The target is a bacterial carboxymuconolactone decarboxylase-like domain-containing protein.

Target sequence: MAHINLPEFEQMSPAIQEKARPILEKTGKLGEIFKLLAIDENIYNATDVMVQNYLLKQTHLPYFIKEAIALLISKENSCKMCVDVHKNIAKMLGIDEEQIASILEGIDAMDTEERVKELLRFCIRASRKDNYKITKEDIEHLKNLGWSDKEIVEAVAITGYFNYINTLSNVFGLGEEA

Starting binder: MSKQEKYRKKMLKKAKKLHKKIKKAIKNKEELVLTDQEWEDLQEFIFILIYQPGQNELIKGLREIIK

This is the structural model for those sequences.
């Protein structure tokens, strides 16, 4: 049960109700993360822009890498709800249970290219409070591995997004709907 | 059949086809080629999974398909 009172559909602003209505009509329920974001329309809108543009769409990074970031950062932050959500998304994207288990075991256990592992290790560093110690040489190393500026910036932005959403989930006790 | 049940049945049929296509591309190490409608469907599935409560009938059905 969440640590804060989550609004029901009738308590949401008209703008949020319009976003919620199709979900509610199609599925019969609204998830806790949706309800939490619905408390503040500005928070909902800022969050949904990231979801729409980076998680739903094809972007510079393959879906596999984006979901690996989601799983790794969410595990790093002990966000069980976020790990569970992104396991399901990964499976929808064709990433099987064994691959997911390898990601959650740790980057070294993954069966993927070393250049992918290096990018993911960098994302872990980027997620931490001492990320200000990252240097130009660290970025050049990724570029020498063939990562473009756009790919690196996107990877870091997605990393920051998961810190953000993990914080909301953890602080307000979001999680198990059973 | 209710509107919700109709939607669920339609979406699960789409999800099954789409997931099979995705798995085949991965197995064959081919680039995933989807129609505009299939891309929209995939985005809708991801959207539902992000904002979902976890235990509704649509989510349960999606989980079975993606197992």

Every structure and outcome here is a computed prediction, not a laboratory measurement.

## Mutant 1

The binder changes Ile26 to Val, Pro53 to Gln and Gln55 to Asn. Ile26, in helix 1, rests on target Gly94. In the loop after helix 2, Pro53 meets target Lys29 and Gly31, while Gln55 hydrogen-bonds to the backbone of target Ala178.

The mutant ranks better and becomes the parent, on which later mutants build until one outranks it. Gln53 reaches target Met81, while Val26 and Asn55 make only glancing contacts. Removing proline may let the loop settle more comfortably.

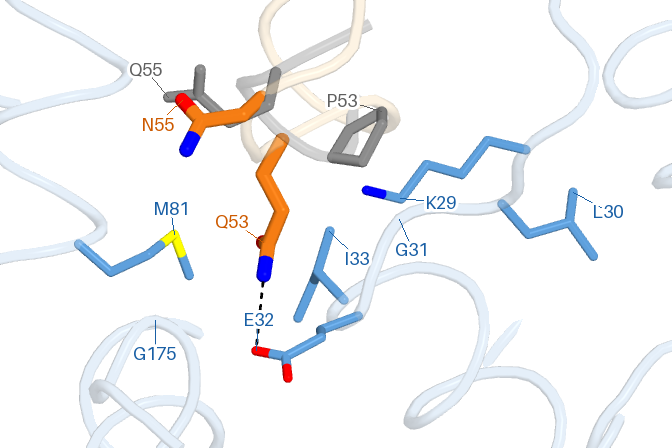
Pro53 to Gln and Gln55 to Asn near target Lys29, Gly31 and Met81, with old side chains gray, new ones orange and target residues blue. Here and below, any dashes link polar atoms that lie close in one sampled model; some don't hold up in repeat predictions, and the text doesn't count them.

## Mutant 2

Gln4 to Ala is paired with Ile46 to Thr. In helix 1, Gln4 hydrogen-bonds to the backbone of target Leu24 and lies along Lys26 through Gly28. In helix 2, Ile46 touches target Leu56 and Ile89.

The pair is predicted to bind much more weakly. Ala4 loses the hydrogen bond, and Thr46 brings a smaller, polar side chain to the same hydrophobic neighbors. Either could be costly.

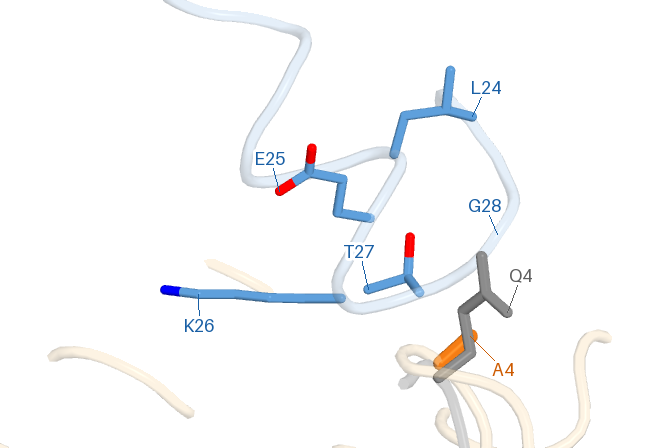
Gln4 to Ala beside target Leu24 through Gly28.

## Mutant 3

The mutations are Phe47 to Val, Tyr51 to Phe and Ile66 to Leu. Phe47 covers target Ile23 and Leu56. Tyr51, also in helix 2, contacts target Phe34 and Val51 and hydrogen-bonds to Asp48. Ile66, in helix 3, meets target Asn88, Lys91 and Met92.

This is a poorer predicted binder. Leu66 keeps its neighbors, so the likelier causes are Val47 falling short of target Ile23 and Phe51 lacking the hydroxyl for target Asp48.

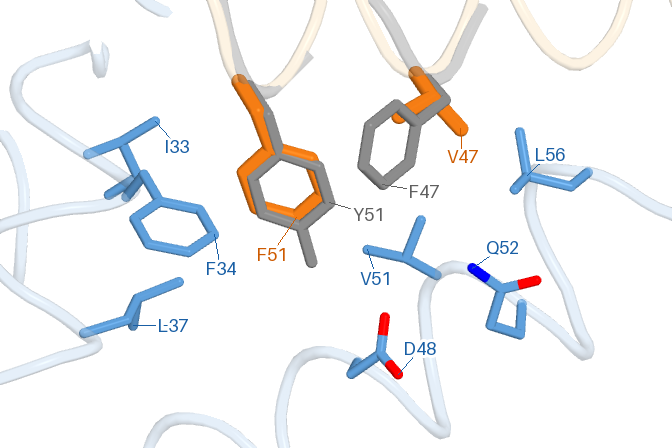
Tyr51 to Phe and Phe47 to Val near target Phe34, Asp48 and Leu56.

## Mutant 4

Ile22 to Phe, Gln43 to Leu, Leu58 to Arg and Leu62 to Ile come together. Ile22 leans on target Leu93 and Gln43 on target Leu56, while the two helix 3 leucines graze target Thr27 and Met92.

The calculation strongly disfavors them. Phe22 spreads over target Met92 through Gly94 and Arg58 bonds to the backbone of target Thr27, but binder His19 loses its packing against target Met92. The bulky ring may displace helix 1.

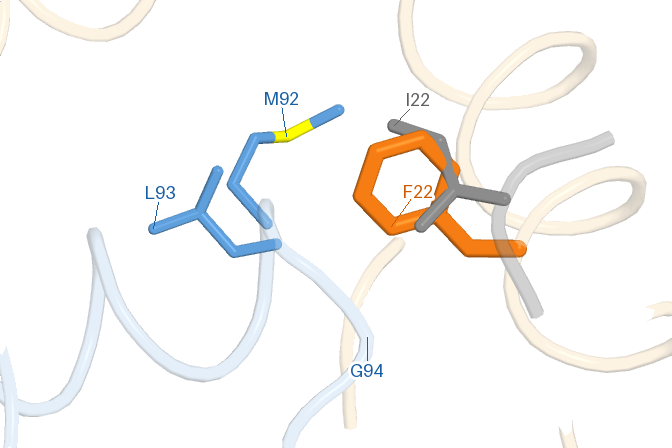
Ile22 to Phe beside target Met92, Leu93 and Gly94.

## Mutant 5

Here the binder changes Ile22 to Arg, Leu49 to Gln and Gln52 to Arg. Ile22 touches target Leu93, and Leu49, in helix 2, target Asn88 and Ile89. The loop's Gln52 hydrogen-bonds to target Thr27 and the Lys29 backbone.

The mutant ranks far worse. Despite new backbone hydrogen bonds from both arginines, two hydrophobic contacts turn polar, and Arg52 sits near the positive charge of target Lys29. Repulsion and the cost of burying polar groups may both contribute.

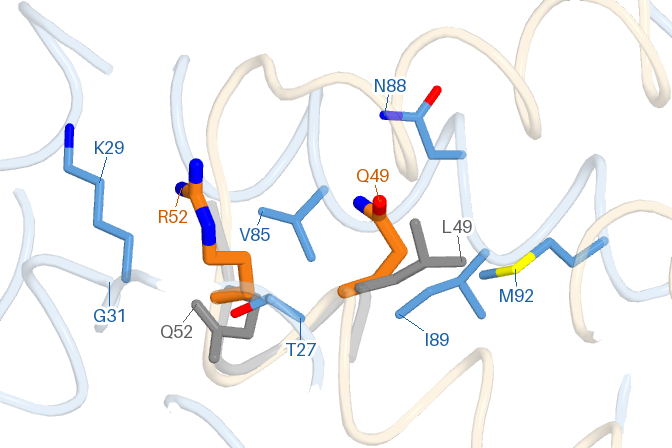
Gln52 to Arg and Leu49 to Gln near target Thr27, Lys29 and Ile89.

## Mutant 6

This mutant combines Trp39 to His, Leu42 to Glu, Leu49 to Ala and Gln53 to Met. In that order, the old residues touch target Gln58 and Tyr63; Met92 and Leu93; Asn88 and Ile89; and Met81.

Predicted binding is much weaker, and the binder cannot be reliably placed on the target. Stripping hydrophobic bulk from helix 2 while adding a charge plausibly undermines its binding face.

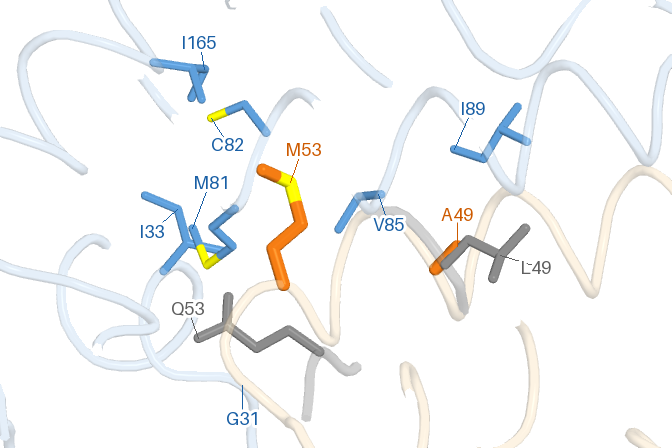
Gln53 to Met and Leu49 to Ala, with target Met81, Val85 and Ile89.

## Mutant 7

His19 to Arg and Leu62 to Gln accompany Leu49 to Ala. His19 bonds to the backbone of target Lys91 and touches Met92, which binder Leu62 also brushes. Leu49 lies against target Asn88 and Ile89.

The result is a much poorer predicted binder. Arg19 preserves the histidine's contacts and Gln62 stays peripheral, but Ala49 cannot reach target Asn88, and binder Tyr51 loses its backbone bond to target Gly31. Alanine may leave this end of helix 2 poorly supported.

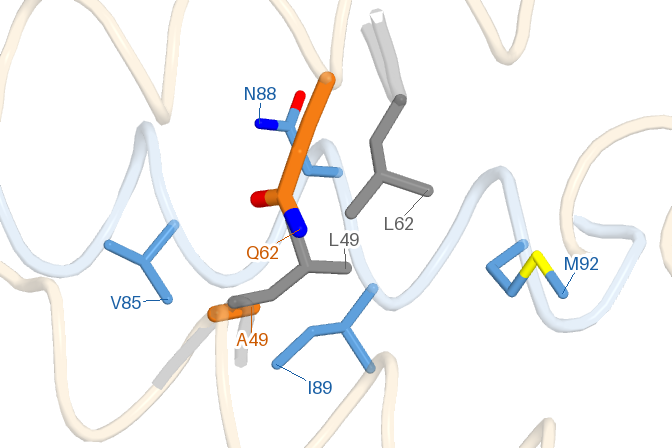
Leu49 to Ala and Leu62 to Gln near target Asn88, Ile89 and Met92.

## Mutant 8

His19 to Lys alters the contact with target Lys91 and Met92, and Leu49 to Pro the one with target Asn88 and Ile89.

The pair ranks far worse and yields no dependable model of the complex. Proline lacks the backbone NH that helices use for hydrogen bonding, so it probably distorts helix 2.

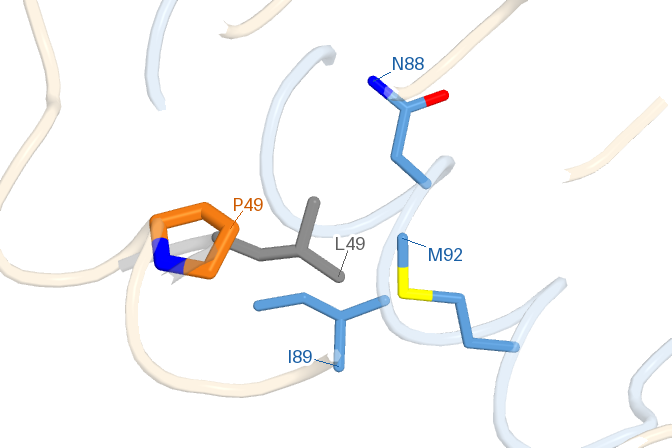
Leu49 to Pro, with target Asn88, Ile89 and Met92.

## Mutant 9

Gln43 to Ser and Leu49 to Arg both fall in helix 2. Gln43 touches target Leu56, and Leu49 target Asn88 and Ile89.

Predicted binding is essentially unchanged, and the parent stays. Arg49 keeps the packing, hydrogen-bonds to target Asn88 and forms a salt bridge with target Glu176, while Ser43 bonds to the backbone of target Leu56. Binder His19 loses its contacts, perhaps offsetting these gains.

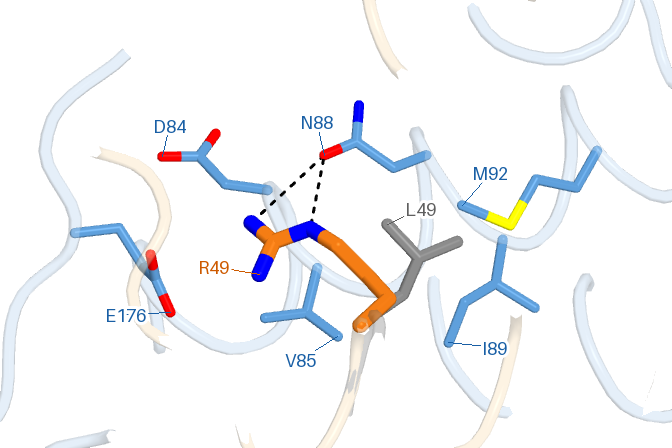
Leu49 to Arg near target Asn88, Ile89 and Glu176.

## Mutant 10

The mutations are Ile22 to Leu, Phe45 to Leu and Leu49 to Ala. The first two positions touch target Leu93 and Met92 respectively, and the third target Asn88 and Ile89.

This set is strongly disfavored by the calculation. Both new leucines keep their partners, but binder Ala49 and Ile66 lose target Asn88. Every mutant with Ala49 has fared badly, suggesting a need for bulk, although the mutation never appears alone.

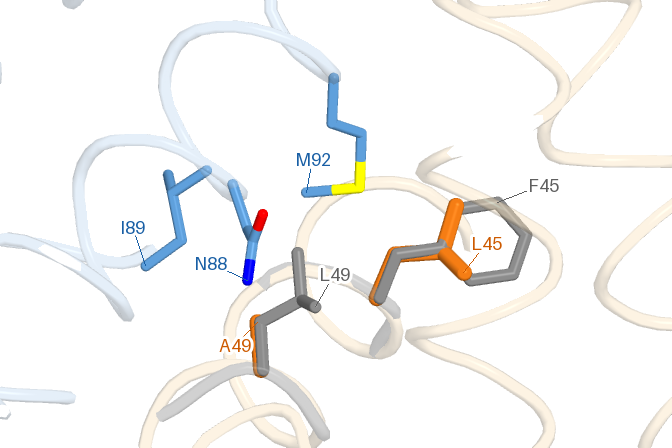
Leu49 to Ala and Phe45 to Leu near target Asn88, Ile89 and Met92.

## Mutant 11

Leu49 to Phe comes with Gln52 to Asn. Leu49 faces target Asn88 and Ile89, while binder Gln52 touches target Ile23 and bonds to Thr27 and the Lys29 backbone.

The mutant is predicted to bind more tightly and becomes the parent. Phe49 keeps both partners, Asn52 retains only target Thr27, and binder Ile50 gains target Val51. The ring may fill its site better, though the shorter loop residue could also help.

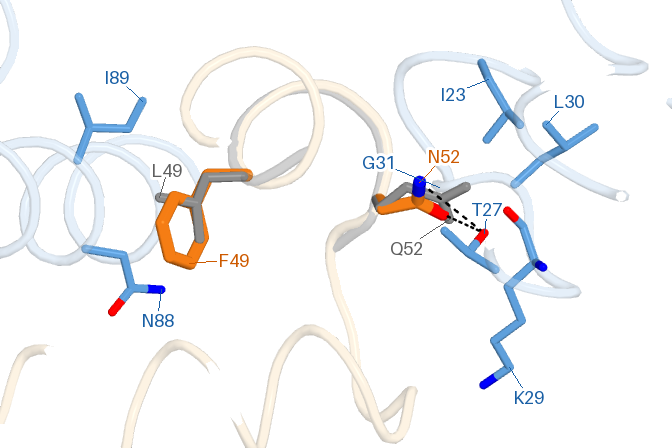
Gln52 to Asn and Leu49 to Phe near target Thr27, Asn88 and Ile89.

## Mutant 12

Next come Lys23 to Tyr, Phe49 to Val and Tyr51 to Phe. Lys23, in helix 1, has no consistent target partner. Phe49 covers target Asn88 and Ile89, and Tyr51 bonds to target Asp48.

The mutant ranks far worse than its parent. Tyr23 merely skims the target, Val49 loses target Asn88, and Phe51 gains target Leu37 but gives up the Asp48 bond. Those two losses probably matter most.

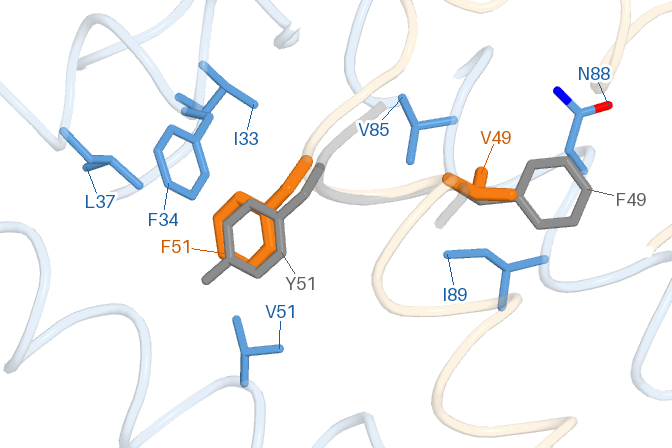
Tyr51 to Phe and Phe49 to Val near target Phe34, Leu37 and Ile89.

## Mutant 13

Val26 to Ile, a reversion, joins Phe49 to Met and Ile66 to Gln. Val26 grazes target Leu93 and Gly94, Phe49 meets target Asn88 and Ile89, and Ile66 spans target Asn88, Lys91 and Met92.

Much weaker binding is predicted. Ile26 rests on target Gly94 and Met49 adds target Met92, but Gln66 holds only target Lys91. Losing the rigid ring or the hydrophobic support of helix 3 could be responsible.

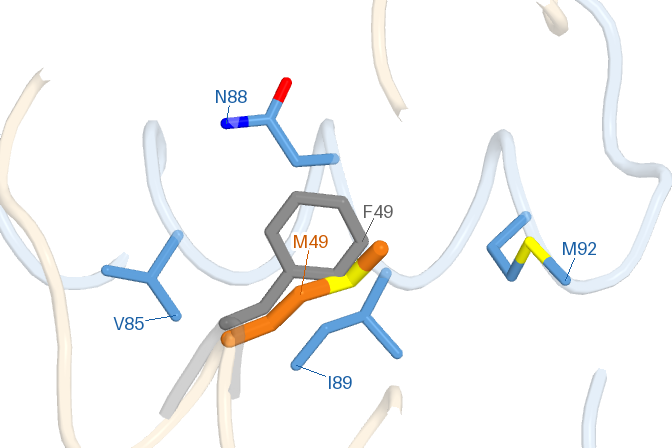
Phe49 to Met beside target Asn88, Ile89 and Met92.

## Mutant 14

This mutant carries Gln43 to Glu, Phe45 to Ile, Ile46 to Leu and Arg63 to Lys. In order, the old residues touch target Leu56; Met92; Leu56 and Ile89; and Asn88.

The calculation favors it, making it the parent. Glu43, Ile45 and Lys63 keep the same partners, while Leu46 additionally reaches target Met92 and Leu93. Fuller hydrophobic packing is a plausible reason, but no mutation is tested alone.

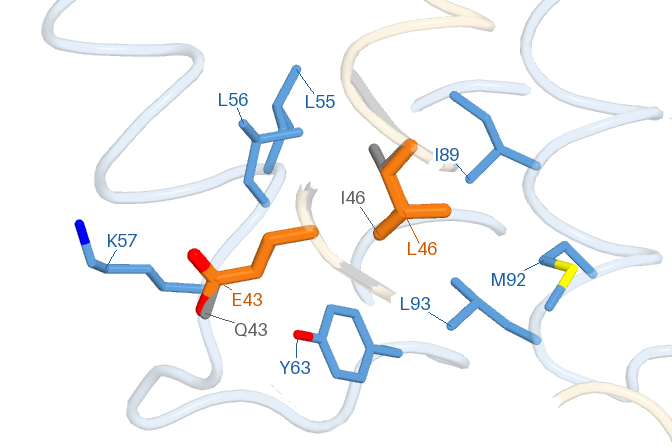
Ile46 to Leu and Gln43 to Glu near target Leu56, Ile89, Met92 and Leu93.

## Mutant 15

The mutations are Tyr7 to Glu, Glu44 to Asp, Leu46 to Trp and Ile50 to Trp. Tyr7 lies on target Lys26 and Thr27, and Glu44 forms a salt bridge with that lysine. Leu46 sits among target Leu56, Ile89, Met92 and Leu93, and Ile50 among target Val51, Leu55 and Ile89.

The mutant ranks worse. Asp44 keeps the salt bridge, but Glu7 disengages. Trp46 trades target Met92 and Leu93 for Val51 and Leu55, and Trp50 moves to target Ile33, Val85 and Ile165. Two tryptophans may overfill the site.

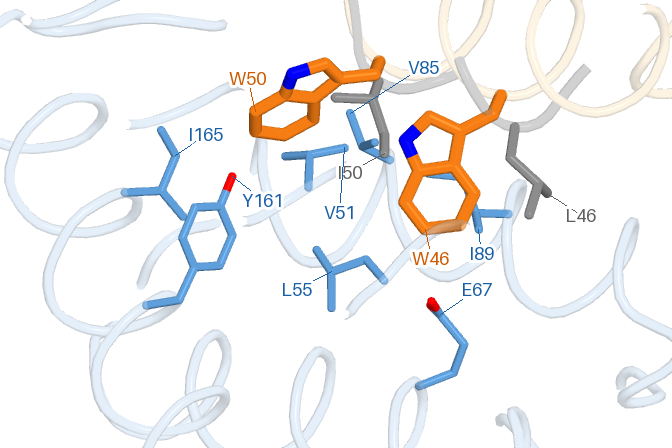
Leu46 to Trp and Ile50 to Trp near target Val51, Leu55, Ile89 and Ile165.

## Mutant 16

Gln4 to Ala, Ile50 to Val, Gln53 to Arg and Leu58 to Phe are combined. Gln4 bonds to the backbone of target Leu24, and Ile50 touches target Val51, Leu55 and Ile89. Gln53 now rests on target Ile33 and Val85, while Leu58 brushes target Thr27.

This is a poorer predicted binder. Arg53 gains a salt bridge with target Asp84 and Phe58 settles on target Thr27, but Ala4 loses its bond and Val50 keeps only target Val51. The losses appear to outweigh the gains.

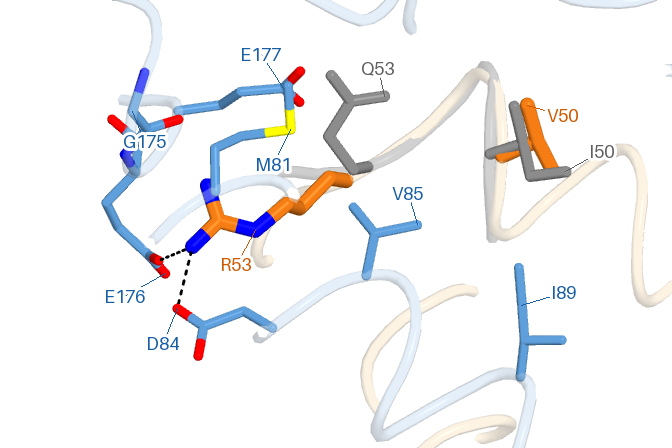
Gln53 to Arg and Ile50 to Val near target Met81, Asp84 and Ile89.

## What the predictions favor

Mutant 14 is the best design and ranks far better than the start. It accumulates the mutations of mutants 1, 11 and 14.

Final binder: MSKQEKYRKKMLKKAKKLHKKIKKAVKNKEELVLTDQEWEDLEEILFIFIYNQGNNELIKGLKEIIK

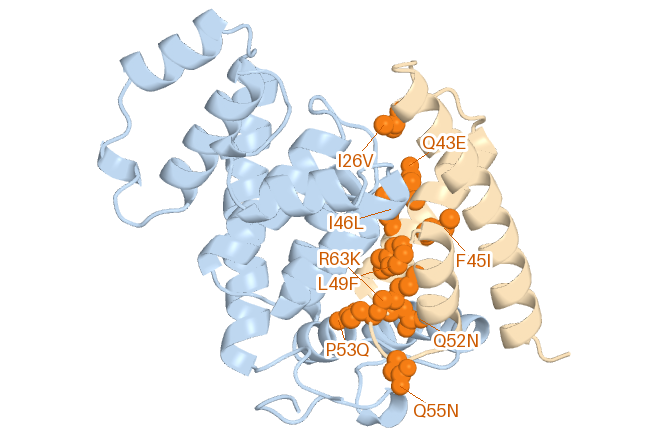
The final complex, with the target pale blue, the binder pale orange and side chains that differ from the start as orange spheres.

Because the mutations come in groups, preferences at single positions are inferences. The predictions favor a hydrophobic helix 2 against target Leu55, Leu56, Ile89, Met92 and Leu93. On the binder, that means medium aliphatic side chains at 42, 45, 46 and 50, flanked by aromatics at 39, 47 and 49, with Ile22 and Ile66 supporting from the other helices.

Around this core, they favor binder Tyr51 bonding to target Asp48, Gln4 and His19 bonding to the target backbone, an acid at 44 facing target Lys26, and neutral amides at loop positions 52, 53 and 55.

They disfavor small residues or proline at 49, smaller or much larger residues at 46 and 50, polar replacements at 22, 42 and 66, and positive charge at 52. Extra hydrogen bonds and salt bridges do not appear to compensate for lost hydrophobic packing.